# Substitutions in an antibody against a winged helix-turn-helix regulator

The surface this antibody covers is largely helical, with hydrophobic side chains lying among charged ones and a rim of loop and strand. It belongs to a winged helix-turn-helix transcriptional regulator from an Armatimonadota bacterium.

Target sequence: MNTETVERVASLFGALSNPTRILIVREIIKEPLNVTAVTERLQIGQSSASQHLAVLERVGLIKVTRSGTSRIYEVRGPRVAKMVDTAEEFCIVHGLRGVPDATEMPEDV

Starting antibody Fv: VH: EVQLVESGGGLVQPGGSLRLSCAASGFTFSSYIMHWVRQAPGKGLEWVAYIDLYTGSTYYADSVKGRFTISADTSKNTAYLQMNSLRAEDTAVYYCARALGLFLPYDLGYWGQGTLVTVSS VL: DIQMTQSPSSLSASVGDRVTITCRASQSINDYLAWYQQKPGKAPKLLIYSAPDLASGVPSRFSGSRSGTDFTLTISSLQPEDFATYYCQQNYRGSLTFGQGTKVEIK

Folding the sequences together gives this model.
Amino acid sequence: MNTETVERVASLFGALSNPTRILIVREIIKEPLNVTAVTERLQIGQSSASQHLAVLERVGLIKVTRSGTSRIYEVRGPRVAKMVDTAEEFCIVHGLRGVPDATEMPEDV
Amino acid sequence: EVQLVESGGGLVQPGGSLRLSCAASGFTFSSYIMHWVRQAPGKGLEWVAYIDLYTGSTYYADSVKGRFTISADTSKNTAYLQMNSLRAEDTAVYYCARALGLFLPYDLGYWGQGTLVTVSS
Amino acid sequence: DIQMTQSPSSLSASVGDRVTITCRASQSINDYLAWYQQKPGKAPKLLIYSAPDLASGVPSRFSGSRSGTDFTLTISSLQPEDFATYYCQQNYRGSLTFGQGTKVEIK
């Protein structure tokens, strides 16, 4: 495994290390959305939504296309959904609940 | 164990109303997407509606939009389909289904046994 | 709207036969396709999702594949419990459409 691949995988997980971005991905999995729709569904500000979308798009989890004058975001493919679903299944199988306390898991990152 | 049990089907006249229920157990109800799918006698499957229980968002097939309302009561772990202005073509077995996972909203992994709705004069 | 055309509408086969069912999308849907099995008087059962992933508990004799807009469900060696109706379902971009179904009957 080369260093570029390891760094790319780490970047993907870095983009998903935020609860708001997980929820944005969940909504975009349902259908392609523009920024306004993301703000409405997540109840967040448009600047915050745009920043989160940029993070997700930069690592390649979502892509942007044009529809008229709007930018439409969609997941790059069905493997995005499978990836996050696997993480959820892992939590269910092992009985992991809630958000871990960072001080209780003092791992170097 | 995930379990879904539909109820509320029956015979109703055209233009009438009926409310279907889907009692759910064995999972965190408020986290998932719940669907209704129907099957006319001797026919294929037709998707009807879903509700995202986490966000409250709803979506409907064009054939039922404006006539049917999907809802839920999370305190009772129950989803509902309110059917108004019923037509003969609404005659079907109605299934409730749950999405396979939190991030797989359209893969219908769990199904109830169905409840028959007959719209006839 | 995305139309899903299944073929054949029915087929007759014997236990041990290799059975192939095709579902064609009216446009590109990437891998956003699922397969369901339905026995008479029963609810559908998910077999394959996001082709070609098998759902939990589904025997390995079931497989799915894609070539462009053509999706194929294959049963490598038909068993008595496999006589049923099979449906494909697309779920591309928030749209859900089932194929018309393929009935697999005993020859």
């Amino acid at each position: 495994m080369n260093t570029e691949t390891v760094e790319r995988v780490a970047s993907l997980f870095g983009a998903l290390s935020n609860p708001t971005r997980i929820l944005i991905v969940r909504e975009i999995i349902k259908e392609p959305l523009n920024v306004t729709a993301v703000t409405e569904r997540l109840q967040i500000g448009q600047s915050s939504a745009s920043q989160h979308l940029a993070v997700l798009e930069r690592v390649g989890l979502i892509k942007v296309t044009r529809s008229g004058t709007s930018r439409i975001y969609e997941v790059r493919g069905p493997r995005v959904a499978k990836m996050v679903d696997t993480a959820e299944e892992f939590c269910i199988v092992h009985g992991l609940r809630g958000v871990p306390d960072a001080t209780e898991m003092p791992e170097d990152v | 164990e995930v379990q879904l049990v539909e109820s509320g089907g029956g015979l109703v006249q055209p233009g009438g109303s009926l409310r279907l229920s889907c009692a759910a157990s064995g999972f965190t109800f408020s986290s998932y997407i719940m669907h209704w799918v129907r099957q006319a006698p001797g026919k294929g499957l037709e998707w009807v509606a879903y509700i995202d229980l986490y966000t409250g968002s709803t979506y409907y097939a064009d054939s039922v939009k404006g006539r049917f309302t999907i809802s839920a009561d999370t305190s009772k772990n129950t989803a509902y389909l309110q059917m108004n202005s019923l037509r003969a073509e609404d005659t079907a077995v109605y299934y409730c289904a749950r999405a396979l996972g939190l991030f797989l909203p359209y893969d219908l992994g769990y199904w109830g046994q169905g409840t028959l709705v007959t719209v006839s004069s | 709207d995305i139309q899903m055309t299944q073929s054949p509408s029915s087929l007759s086969a014997s236990v041990g036969d290799r059975v192939t069912i095709t579902c064609r999308a009216s446009q590109s849907i990437n891998d956003y396709l699922a397969w369901y099995q339905q026995k008479p008087g029963k609810a559908p059962k998910l077999l394959i999702y996001s082709a070609p992933d098998l759902a939990s508990g589904v025997p390995s004799r079931f497989s799915g594949s894609r070539s462009g807009t053509d999706f194929t469900l294959t049963i490598s060696s038909l068993q008595p419990e496999d006589f049923a109706t099979y449906y494909c379902q697309q779920n591309y971009r928030g749209s859900l459409t089932f194929g018309q179904g393929t009935k697999v009957e005993i020859k």

All structures and binding outcomes here are computed predictions, not laboratory measurements. Numbering is sequential along each chain. Each round is compared with the parent, the best design so far, and only substitutions that improve on it are carried forward.

## Light-chain Y32H

Does light-chain Y32H make a stronger binder, a weaker one, or no difference? A much weaker one, by prediction. This CDR-L1 tyrosine rests against target P78, whereas the histidine variant cannot be placed reliably on the target. Aromatic rings often stack well on proline, and the smaller, more polar histidine may be a poor replacement.

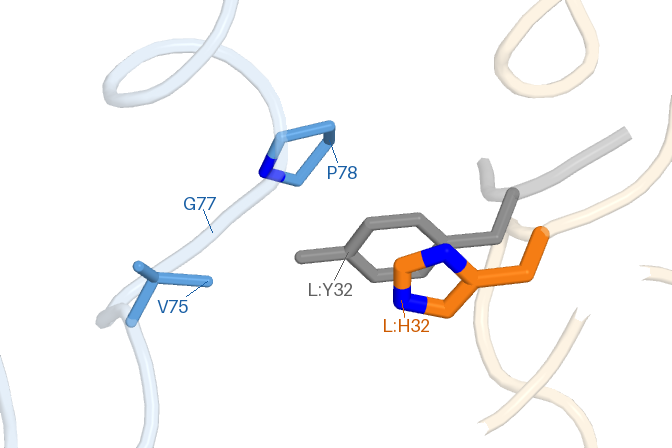
Light-chain Y32H beside target V75, G77 and P78, with the old side chain gray, the new one orange and target residues blue. Each close-up shows one of several predicted models, with close polar atoms joined by dashes; the discussion ignores those that don't recur across predictions.

## Light-chain D31W

Would light-chain D31W be a stronger or a weaker candidate? Far weaker, the prediction suggests. The CDR-L1 aspartate only grazes target P78 and R79, and with tryptophan no dependable binding arrangement emerges. Added bulk or the loss of a negative charge near target R79 could be responsible.

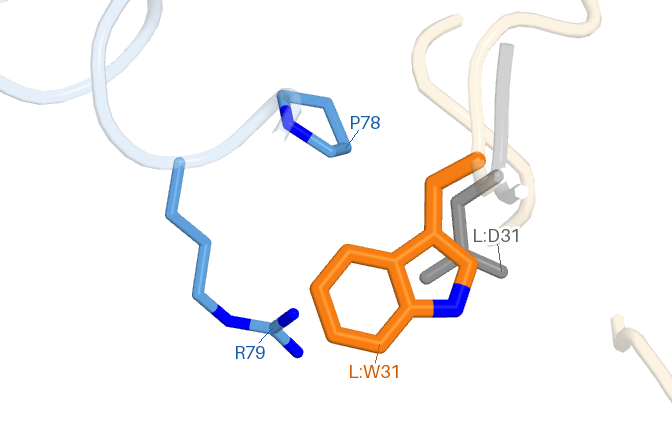
Light-chain D31W laid onto the parent's pose, near target P78 and R79.

## Heavy-chain Y32R/T55N

Would heavy-chain Y32R/T55N hurt the antibody's grip? No, it is predicted to improve it, and this becomes the parent. At heavy-chain 32, in CDR-H1, a hydrogen bond to target E88 becomes a salt bridge. At heavy-chain 55, in CDR-H2, threonine only brushes the target, while asparagine hydrogen-bonds to target E27. Both suit their acidic partners, but this round cannot divide the credit.

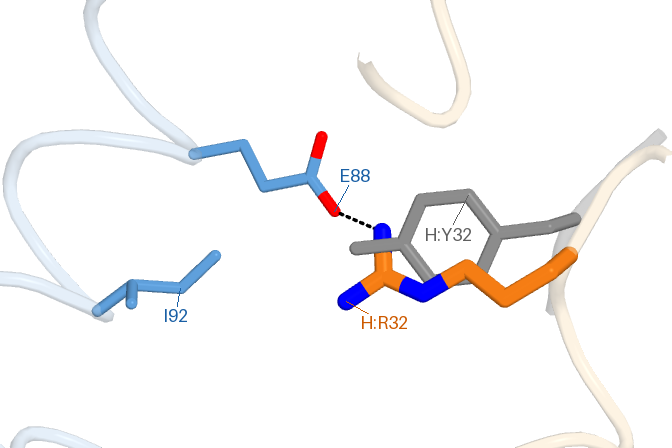
Heavy-chain Y32R with target E88 and I92.

## Heavy-chain Y106N

Is binding stronger, weaker or unchanged with heavy-chain Y106N, in CDR-H3? Weaker, as modelled. Asparagine keeps the hydrogen bond to the backbone of target K30 but loses the ring's packing against that lysine. New hydrogen bonds form elsewhere, while light-chain R93 loses its salt bridge to target E74. The tyrosine's packing probably matters alongside its hydrogen bond.

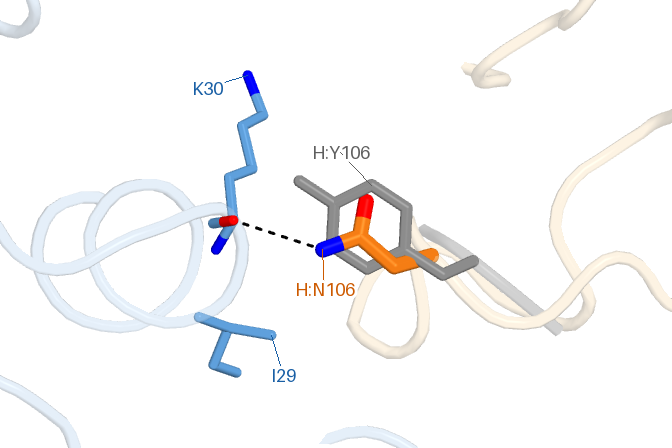
Heavy-chain Y106N with target I29 and K30.

## Heavy-chain L102S

Is heavy-chain L102S, in CDR-H3, a stronger or a weaker prospect? Stronger in the prediction, so it becomes the parent. Leucine lies against target E88 and makes backbone hydrogen bonds to target R26 and E88. Serine keeps the backbone bond to that glutamate, adds one from its hydroxyl, and now packs against the arginine instead of bonding to it. A small polar residue seems to suit this charged spot, even though heavy-chain R32 loses its bridge to target E88.

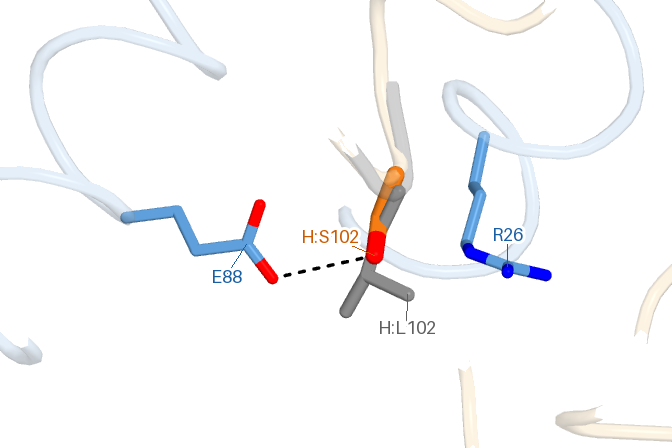
Heavy-chain L102S with target R26 and E88.

## Heavy-chain N55T

Would heavy-chain N55T loosen the hold on the target? No, binding is expected to stay level. Restoring threonine trades the hydrogen bond to target E27 for glancing contact, so that bond appears dispensable. This hints that heavy-chain Y32R drove the earlier joint gain, although the parent has since changed.

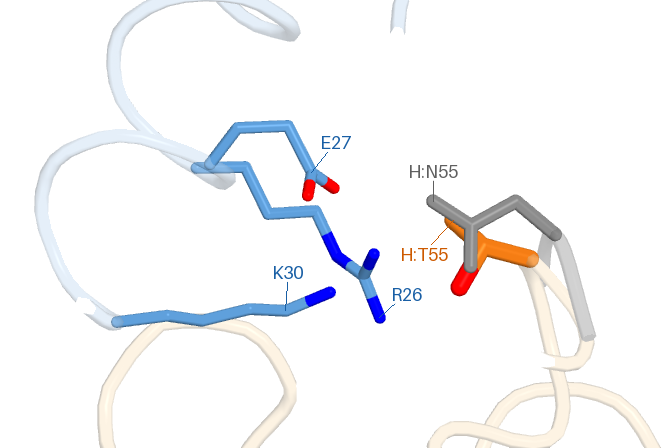
Heavy-chain N55T with target R26, E27 and K30.

## Heavy-chain N55S

Where does heavy-chain N55S fall: stronger, weaker or no change? Essentially no change is predicted. Serine also gives up the hydrogen bond and only skims target E27 and K30. The position seems tolerant of small polar residues, and the parent keeps asparagine.

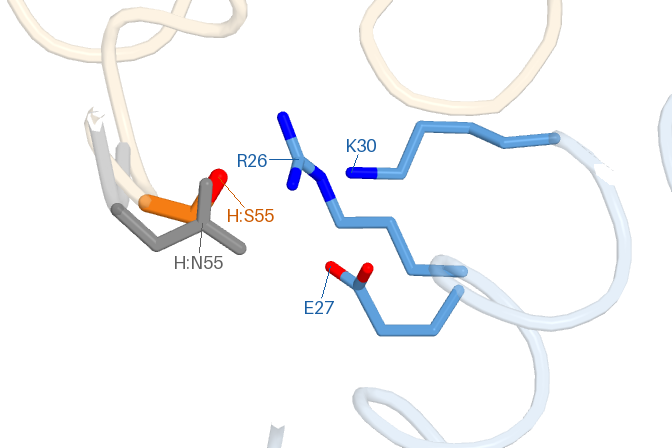
Heavy-chain N55S with target R26, E27 and K30.

## Heavy-chain F103Y

Would heavy-chain F103Y, in CDR-H3, bind more strongly or more weakly? Much more weakly, according to the prediction. Either ring nestles among target I22, R26, I29, V84, D85 and E88, so the contacts alone do not explain the drop. Plausibly, the added hydroxyl is costly to bury in a snug, partly hydrophobic pocket.

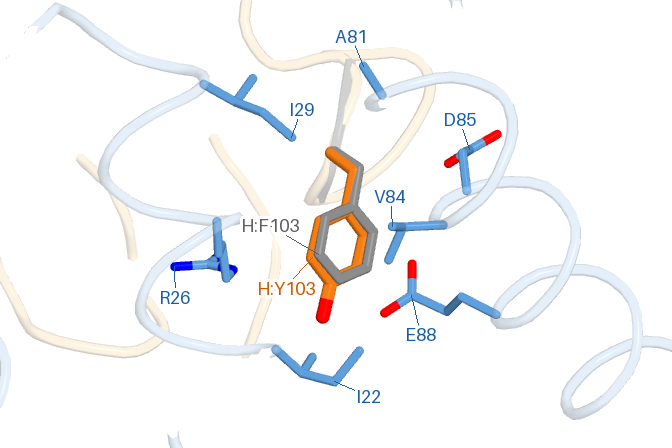
Heavy-chain F103Y among target I22, R26, I29, A81, V84, D85 and E88.

## Heavy-chain Y54F/N55T

Would heavy-chain Y54F/N55T, in CDR-H2, hurt the grip? No, modelled binding holds steady. Phenylalanine sits against target L23 and R26 just as tyrosine does, and threonine again drops the bond to target E27. Since heavy-chain N55T alone is neutral, the tyrosine's hydroxyl also looks unnecessary.

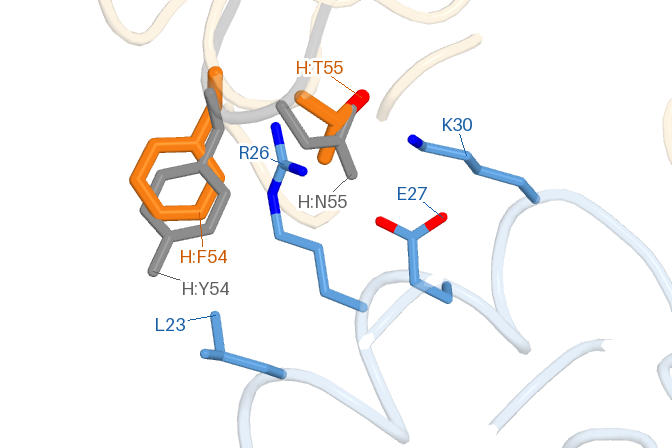
Heavy-chain Y54F/N55T with target L23, R26, E27 and K30.

## Light-chain S50G

Does light-chain S50G strengthen binding, weaken it or leave it alone? Predicted binding is about the same. The hydrogen bond to target K82 comes from the CDR-L2 backbone, which glycine supplies just as serine does.

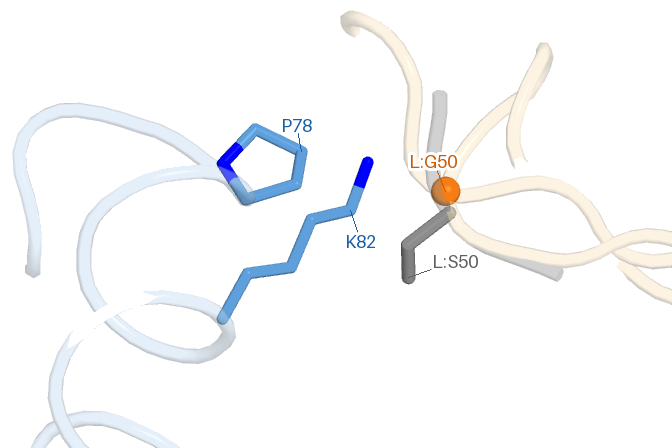
Light-chain S50G with target P78 and K82.

## Heavy-chain L104W

Would heavy-chain L104W be a stronger or a weaker candidate? Far weaker, as computed. Leucine touches target A81 and D85. Tryptophan also reaches target P78 and K82 and hydrogen-bonds to target D85, but heavy-chain S102 loses its hydrogen bonds to target E88. The large ring may disturb a CDR-H3 fit that leucine supports.

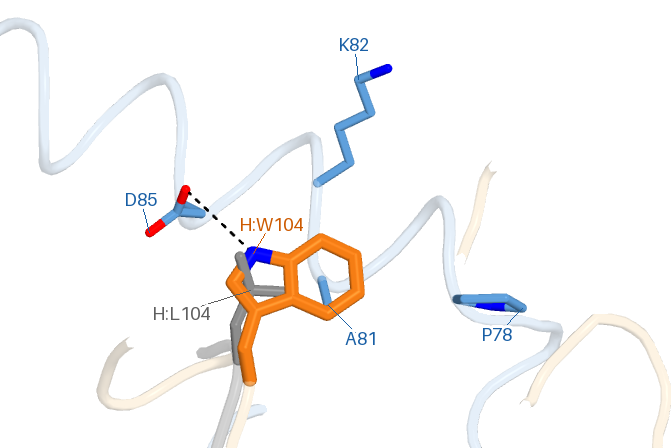
Heavy-chain L104W with target P78, A81, K82 and D85.

## Heavy-chain I33D

Would heavy-chain I33D, in CDR-H1, loosen the antibody's hold? Yes, weaker binding is predicted. Isoleucine scarcely reaches target R26, while aspartate forms salt bridges with target R26 and K30. However, heavy-chain D52 already pairs with both, so another acid may crowd like charges and shed water for little return. Heavy-chain Y59 also loses its hydrogen bond to target R41.

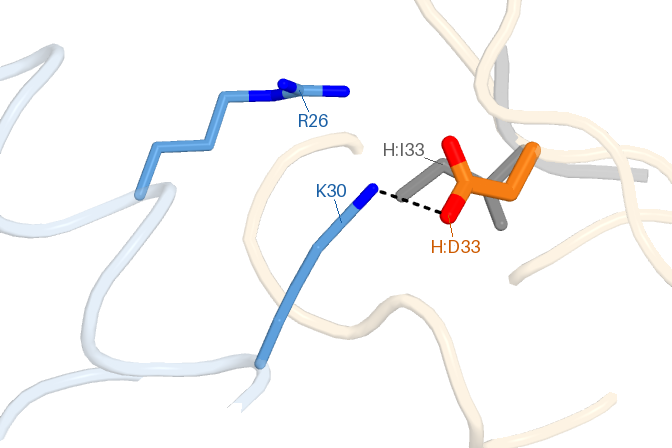
Heavy-chain I33D with target R26 and K30.

## Heavy-chain L104P

Does heavy-chain L104P leave binding stronger, weaker or the same? Far weaker, as modelled. Leucine lies against target A81 and D85, while the proline variant finds no convincing placement on the target. Proline restricts the backbone and lacks an amide hydrogen, so it may distort CDR-H3.

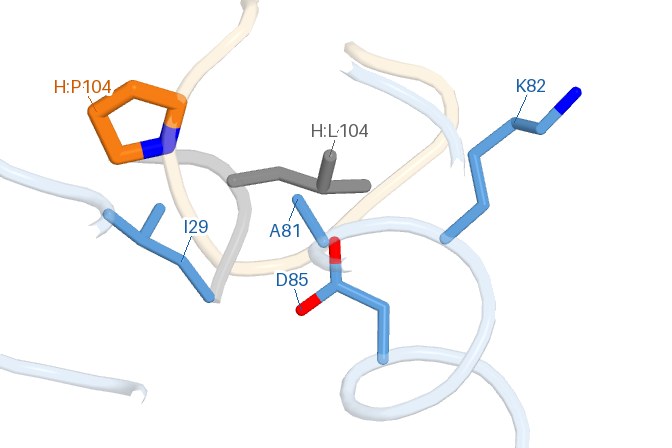
Heavy-chain L104P with target I29, A81, K82 and D85.

## Heavy-chain Y59R

Is heavy-chain Y59R, in CDR-H2, a stronger or a weaker candidate? Neither; it is roughly equivalent by prediction. A hydrogen bond to target R41 gives way to a salt bridge with target E31, and other contacts shift. The exchanges appear to balance.

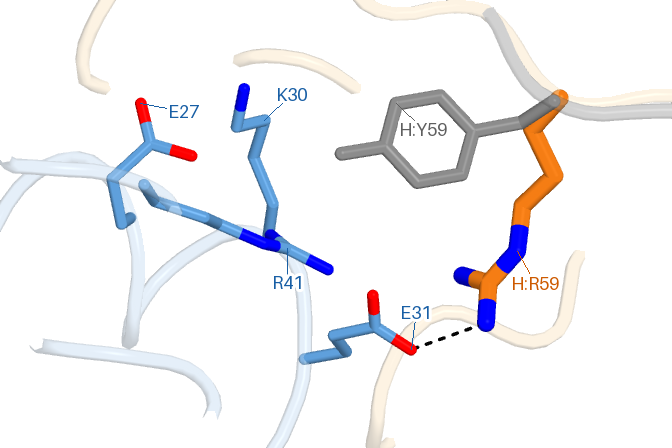
Heavy-chain Y59R with target E27, K30, E31 and R41.

## Light-chain Y32S/R93Q

Would light-chain Y32S/R93Q hurt the grip? Yes, computed binding weakens. Serine loses the tyrosine's packing against target G77 and P78. In CDR-L3, glutamine still touches target P32 but lacks the charge for arginine's salt bridge to target E74. Either loss, or both, could account for the decline.

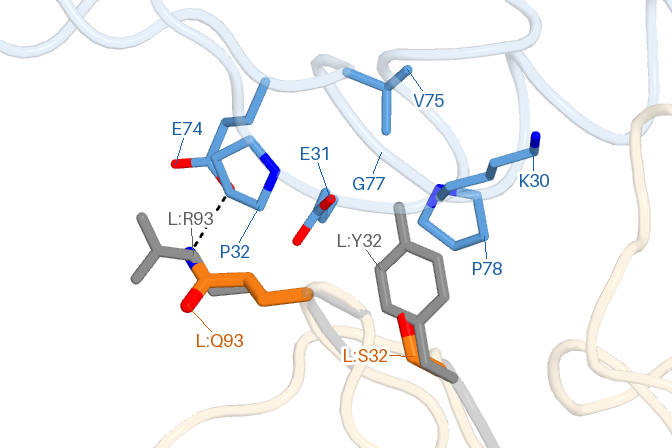
Light-chain Y32S/R93Q with target K30, E31, P32, E74, V75, G77 and P78.

## Heavy-chain Y54N

Is heavy-chain Y54N a stronger binder, a weaker one or an equal? A much weaker one, the prediction says. Tyrosine covers target L23 and R26, while asparagine reaches only the arginine. Given that phenylalanine is tolerated here, hydrophobic contact with target L23 is probably what counts.

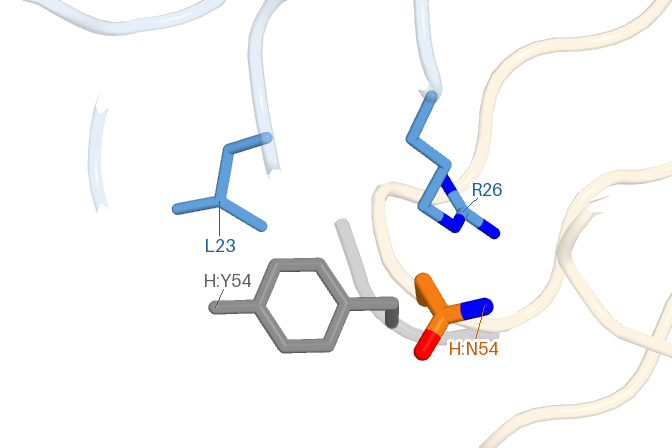
Heavy-chain Y54N with target L23 and R26.

## Heavy-chain P105L

Would heavy-chain P105L bind more strongly or more weakly? More strongly, by prediction, and it becomes the parent. Proline touches target I29, and leucine extends that contact to target K30. Nearby, heavy-chain F103 reaches target A81, and heavy-chain S102 swaps its backbone bond to target E88 for bonds to target R26 and D85. A longer hydrophobic side chain and a freer backbone may let CDR-H3 settle better, outweighing the contacts that heavy-chain Y54 and Y59 lose with target R26 and R41, respectively.

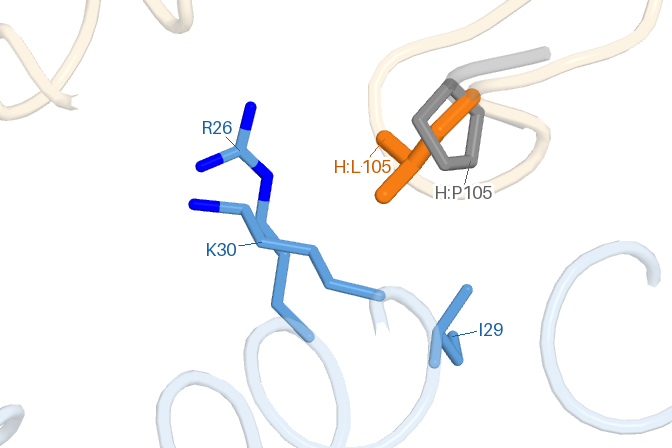
Heavy-chain P105L with target R26, I29 and K30.

## Heavy-chain Y54E/L104F

Would heavy-chain Y54E/L104F loosen the hold? Yes, predicted binding falls sharply. In the parent, the tyrosine rests on target L23, while the leucine touches target A81 and K82 and bonds through its backbone to target D85. The variant has no trustworthy bound structure. A charge facing a hydrophobic patch and extra bulk in CDR-H3 are both plausible causes, and this round cannot separate them.

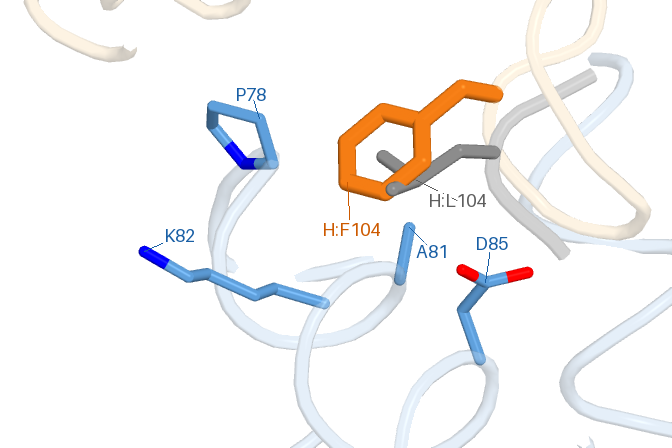
Heavy-chain L104F with target P78, A81, K82 and D85.

## Heavy-chain Y32R/T55N/L102S/P105L

Which design comes out best? The one carrying heavy-chain Y32R/T55N/L102S/P105L with an unchanged light chain, which is predicted to bind far better than the start. Its interface is modelled with confidence, and in it heavy-chain R32 pairs with target E104 and E107.

Final antibody Fv: VH: EVQLVESGGGLVQPGGSLRLSCAASGFTFSSRIMHWVRQAPGKGLEWVAYIDLYNGSTYYADSVKGRFTISADTSKNTAYLQMNSLRAEDTAVYYCARALGSFLLYDLGYWGQGTLVTVSS VL: DIQMTQSPSSLSASVGDRVTITCRASQSINDYLAWYQQKPGKAPKLLIYSAPDLASGVPSRFSGSRSGTDFTLTISSLQPEDFATYYCQQNYRGSLTFGQGTKVEIK

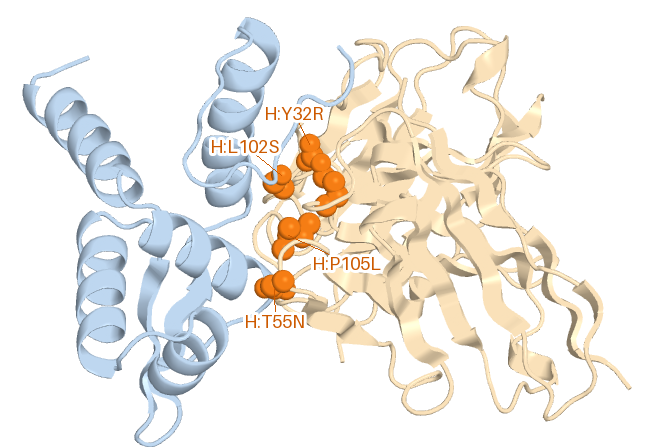
The whole final complex, with the target pale blue, the antibody pale orange and side chains that differ from the start as orange spheres.

What does this target want from a binder? The predictions favor a closely fitted CDR-H3 against the target's helices. That means phenylalanine at heavy-chain 103 in the pocket around target I22, I29 and V84, leucines at heavy-chain 104 and 105, and tyrosine at heavy-chain 106 along target K30. A small polar serine suits heavy-chain 102, beside target E88.

Around that core, they favor an aromatic ring at heavy-chain 54 over target L23 and tyrosine at light-chain 32 over target P78. Complementary charges line the rim, including heavy-chain R32 and D52 and light-chain D31, D53 and R93, though their individual worth is less certain. Heavy-chain 55 and 59 and light-chain 50 tolerate the alternatives tried.

The predictions argue against a hydroxyl on the ring at heavy-chain 103, tryptophan or proline at heavy-chain 104, tryptophan at light-chain 31, an extra acid at heavy-chain 33, and smaller polar replacements for the packing tyrosines. An added contact seems to help only when the surrounding fit survives it.